Nanobody variants against a Paenibacillaceae DUF5678 protein

A loop glutamate, just past a short strand, stands out at this site on the DUF5678 domain-containing protein from Paenibacillaceae: two basic side chains of the starting 124-residue nanobody converge on it. All complexes described here are computer models, and the binding outcomes are predicted from them, not measured.

Target sequence: MSDLRWNEVQERFPNEWVVFEATKAYSKEGQRYIEEMTVIDVFEDSSKALKRYSELHQQAPHREYCFFHTSRPEVVARERYMGIRGPR

Starting nanobody: QVQLVESGGGLVQAGGSLRLSCAASGFTVSSYTMAWFRRAPGKEREFVAAIRKGGSFTYYTDSVKGRFTISRDHAKNTVSLQMNSLRPEDTAVYYCARRDGLGGLFFPEFYKYWGQGTRVTVSA

Numbering runs sequentially along each chain, with no antibody scheme. The glutamate is target E44, paired with binder K53 in CDR2 and R99 in CDR3. Further along, CDR3 lies against target residues I40 to D45, while CDR2 covers target R12 to P14. The starting nanobody is the first reference, and any variant that outranks the reference replaces it.

Round 1 tests G104R in CDR3, and predicted binding to the target is far lower. The glycine only grazes target D41, V42 and F43, and with arginine there is no reliable placement of the binder. The loop probably runs too close to the strand to admit a long side chain.

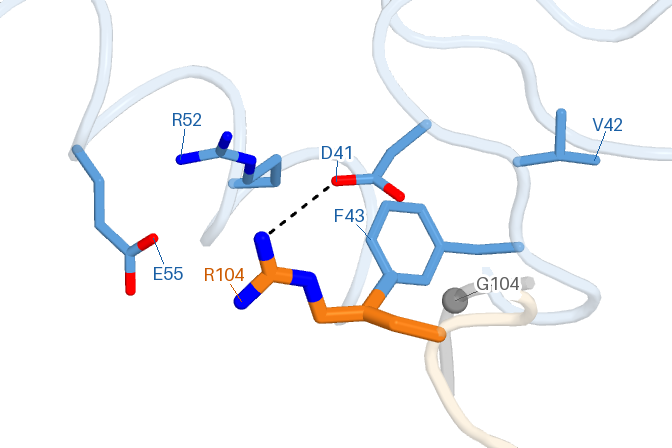
G104R beside target D41, V42, F43, R52 and E55, with the old residue gray, the new one orange and the target's residues blue. Each close-up shows one of several predicted models, with close polar atoms joined by dashes; a bond that most other predictions lack is treated as absent in the text.

When G104S is applied in round 2, contact with the target should weaken sharply. Even serine leaves the complex uncertain, suggesting that this position needs either the minimal size of glycine or its unusual backbone angles.

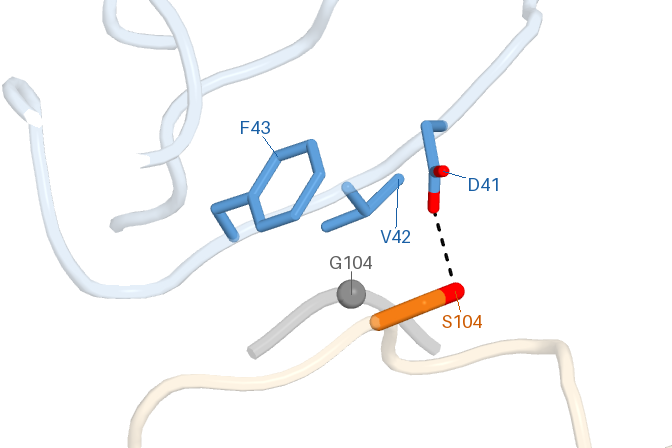
G104S beside target D41, V42 and F43.

Versus the reference, the R99G variant of round 3 is predicted to be the stronger binder, and it is carried forward. Glycine gives up salt bridges to target E16 and E44 and a hydrogen bond to the V42 backbone. CDR2 adjusts: binder R52 moves from target P14 to E44, F57 reaches target N15, Y59 bonds to target E16, and K53 loses its salt bridge. These exchanges do not clearly explain the gain.

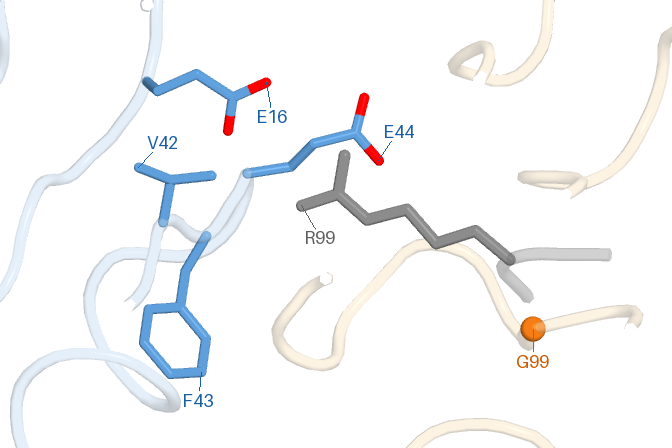
R99G with target E16, V42, F43 and E44.

According to the prediction for round 4, T33L+F106P makes the binder much worse at holding the target. T33 in CDR1 only brushes target E44, whereas F106 in CDR3 rests against target M1, F13 and D41 and hydrogen-bonds to D41 through its backbone. No dependable complex emerges. Proline lacks both an aromatic ring and a backbone NH, but either mutation could be responsible.

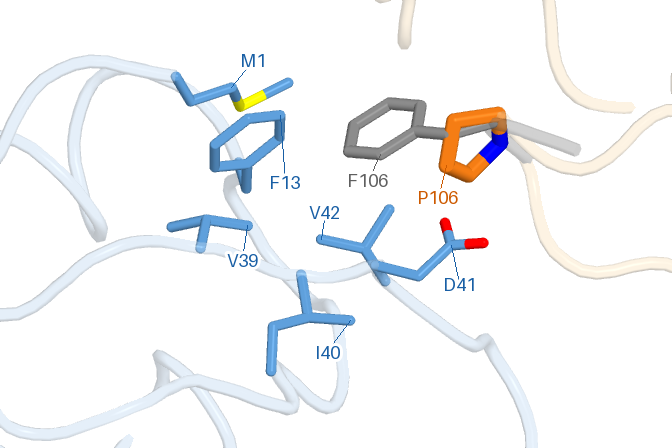
F106P, laid onto the earlier design's pose, near target M1, F13 and D41.

With F110Y in round 5, the binder is expected to grip the target about the same, so the reference stays. This CDR3 ring trades packing against target F43 for glancing contact with target D41 and R52. The position appears to tolerate a hydroxyl without profiting from it.

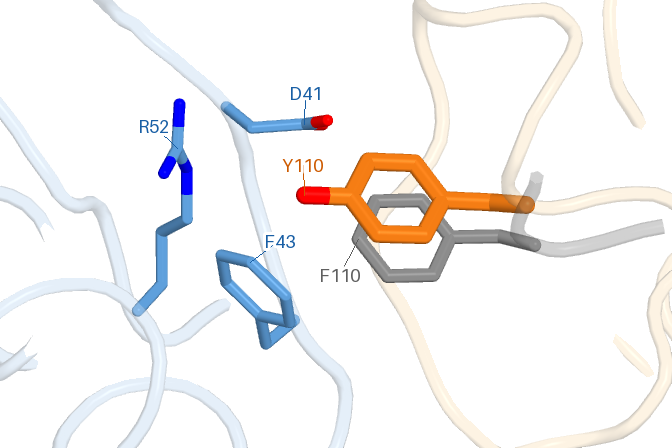
F110Y with target D41, F43 and R52.

For F106N+F110R in round 6, computed binding is far lower. Polar side chains replace the rings that meet target F13 and F43, and the binder's position becomes uncertain. Lost hydrophobic packing is a likely cause, though the two effects cannot be separated.

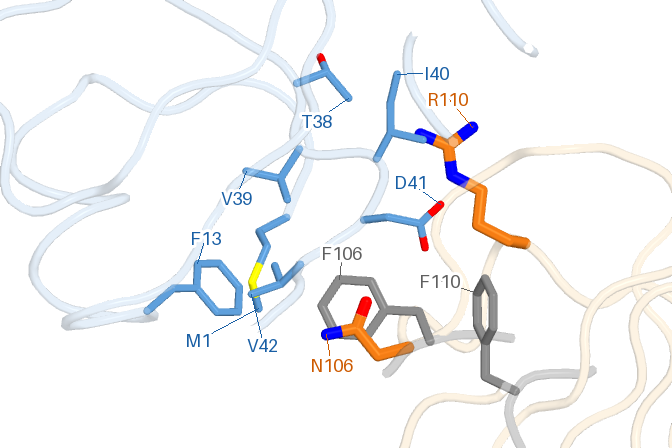
F106N+F110R with target M1, F13 and T38 to V42.

When R52Y is applied to CDR2 in round 7, modelled contact with the target weakens greatly. In the reference, this arginine forms a salt bridge with target E16 and leans on E44. Tyrosine yields no convincing complex, plausibly because a neutral ring cannot complement those two acids.

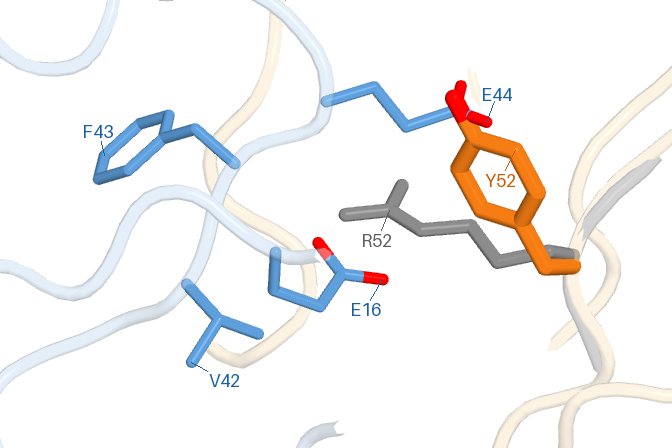
Binder R52Y, laid onto the earlier design's pose, with target E16, V42, F43 and E44.

In round 8, the F57M+G101K variant is predicted to bind about as well as the reference, and it is not kept. Methionine in CDR2 retains the packing against target P14 but loses N15, while lysine in CDR3 skims target E44 as glycine does. Binder R52 adds a hydrogen bond to the target V42 backbone, so gains and losses may cancel.

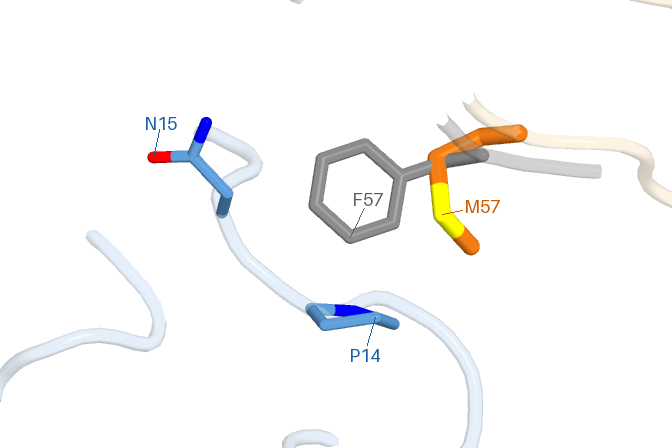
F57M with target P14 and N15.

According to the prediction for round 9, R52Q+F106Y leaves the binder much worse at holding the target. Glutamine removes the charge facing target E16, and tyrosine adds a hydroxyl to the ring lying against target M1 and F13. Either could hurt, and there is no trustworthy model of the complex to say which.

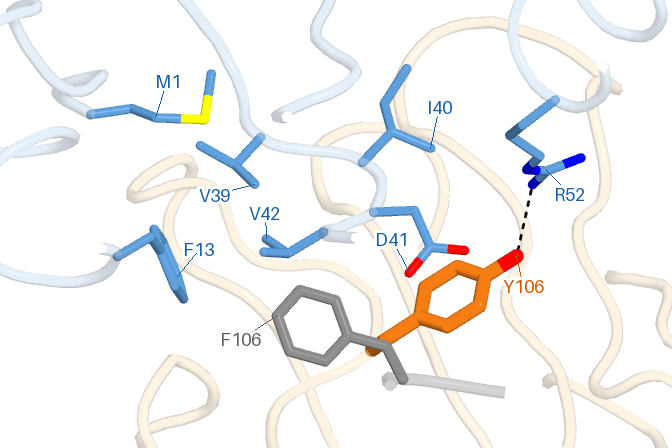
F106Y with target M1, F13, V39 to V42 and R52.

With F106H alone in round 10, the binder is expected to grip far worse. It again lacks a reliable placement, and this time position 106 is solely responsible. The smaller, more polar histidine is probably a poor match for the hydrophobic surface of target M1 and F13.

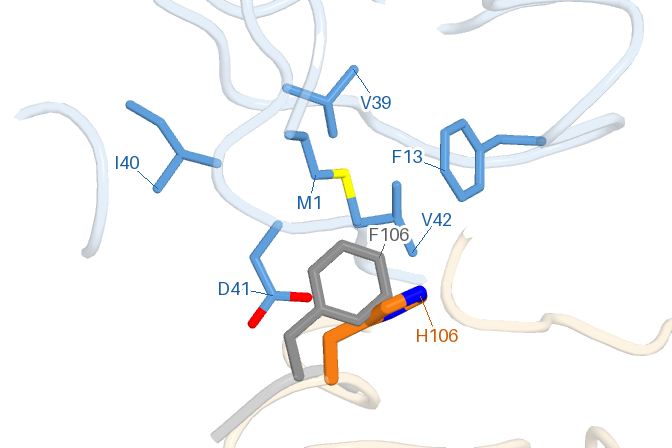
F106H, laid onto the earlier design's pose, with target M1, F13 and V39 to V42.

For G101K alone in round 11, predicted binding is lower. Glycine's faint contact with target E44 disappears and lysine finds no lasting partner, which hardly explains the drop. Comparison with round 8 suggests that F57M offsets the cost of this lysine.

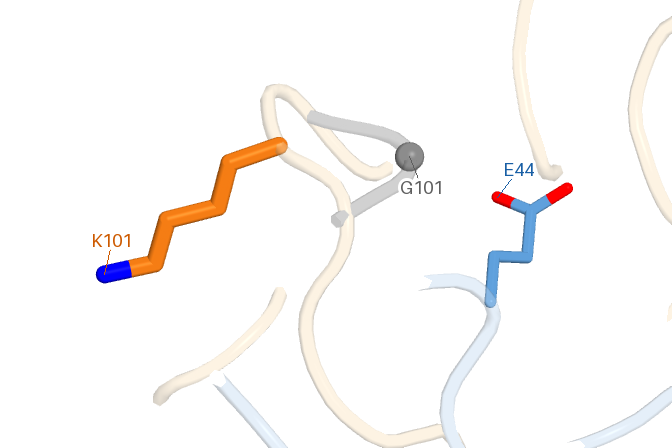
G101K near target E44.

When L102G is applied to CDR3 in round 12, contact with the target should strengthen, and this variant becomes the reference. Leucine's packing against target K48 gives way to a hydrogen bond between the backbones of binder G102 and target D45. The binder backbone also gains bonds from G101 to target K48 and from L105 to target V42. Removing the side chain seems to let the loop settle closer.

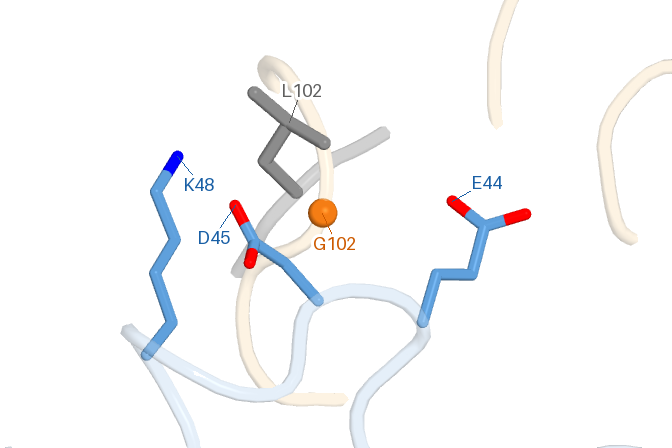
L102G with target E44, D45 and K48.

Versus this reference, the G102L+G104A variant of round 13 is predicted to be a much weaker binder. It replaces the glycine bonded to target D45 and the one beside target D41 to F43, and no credible complex results. The previous reference docks with L102 in place, so the lost placement points to alanine: even a methyl at 104 seems too much.

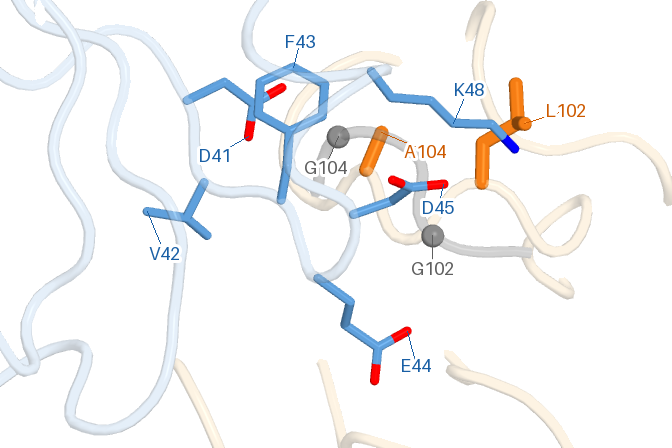
G102L+G104A, laid onto the earlier design's pose, with target D41 to D45 and K48.

According to the prediction for round 14, G99R+G101E makes the binder much better at holding the target, and both mutations are kept. R99 recovers its salt bridges to target E16 and E44 and its bond to the V42 backbone. Binder R52 returns from target E44 to P14, and K53 pairs with target E44 again. E101 keeps the backbone bond to target K48, and its charge may suit that lysine, although no salt bridge appears. Neither mutation earns the credit alone. Since removing R99 helps in round 3, its value probably depends on the residues at 101 and 102.

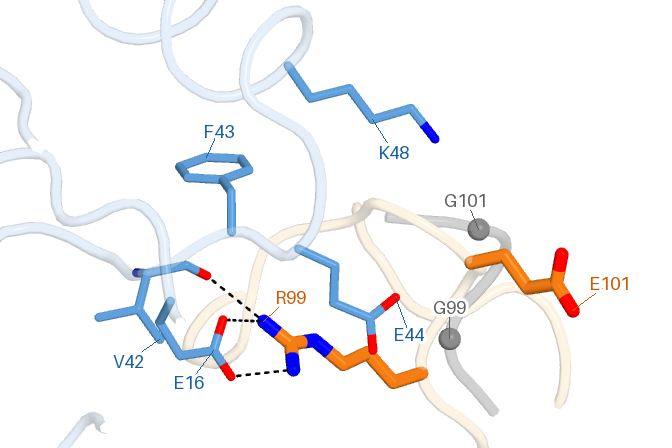
G99R+G101E with target E16, V42, F43, E44 and K48.

With F57W+G102S in round 15, the modelled grip is far worse. Tryptophan stays against target P14 and swaps packing on R12 for a bond to its backbone. Serine loses glycine's bonds to target E44 and D45 and merely grazes K48. Binder R99 loses its E16 salt bridge and E44 packing, and E101 its bond to target K48. This suggests a displaced CDR3, though tryptophan may share the blame.

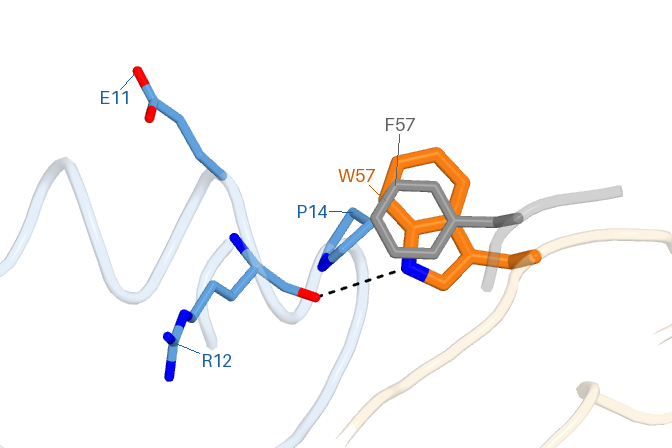
F57W with target E11, R12 and P14.

For G103Y+F107M in round 16, computed binding is far lower. Both lie in CDR3, where G103 lightly touches target V42 to E44 and K48. Tyrosine presses against that lysine, and binder E101 loses its bond to it, while methionine keeps little of phenylalanine's packing against target D41. Crowding and lost packing may both contribute.

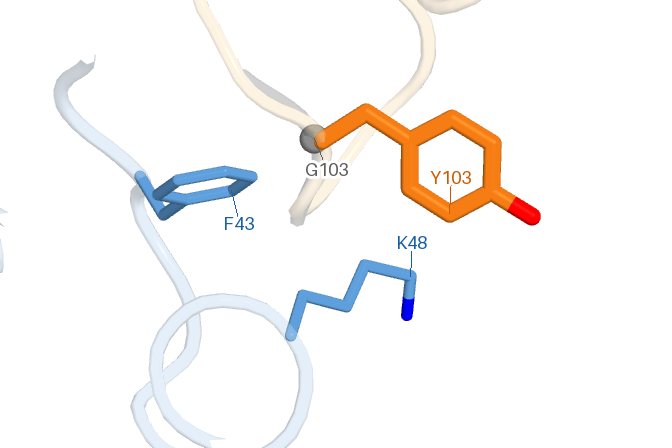
G103Y with target F43 and K48.

The best design overall comes from round 14. It differs from the start by G101E+L102G and is predicted to bind far better.

Final nanobody: QVQLVESGGGLVQAGGSLRLSCAASGFTVSSYTMAWFRRAPGKEREFVAAIRKGGSFTYYTDSVKGRFTISRDHAKNTVSLQMNSLRPEDTAVYYCARRDEGGGLFFPEFYKYWGQGTRVTVSA

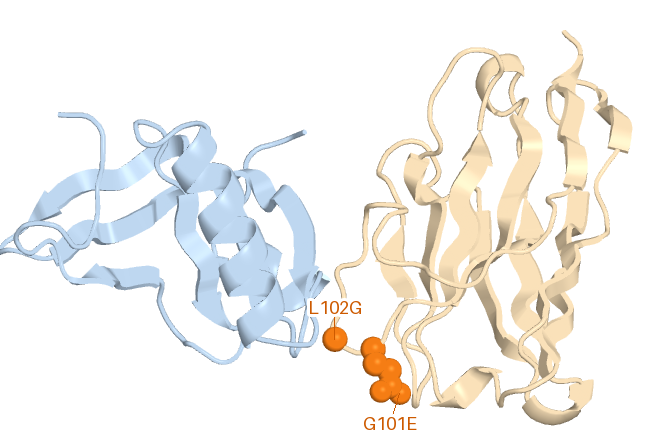
The final complex, with the target pale blue, the binder pale orange and the side chains that differ from the start as orange spheres.

The predictions favor a binder whose CDR3 backbone lies close along target D41 to D45, with glycine at 102 and 104, probably also at 103, and backbone hydrogen bonds from G102, L105 and F106. They favor phenylalanine at 106 against target F13, supported by F107 against target D41. Facing target E16 and E44, they favor the basic set of binder R52, K53 and R99, with R99 accompanied by E101 and G102. Tyrosine at 110 and, less certainly, methionine at 57 appear tolerated. The changes to avoid in the binder are a side chain at 104, bulk at 102, a more polar residue at 106, lysine alone at 101 and loss of the arginine at 52.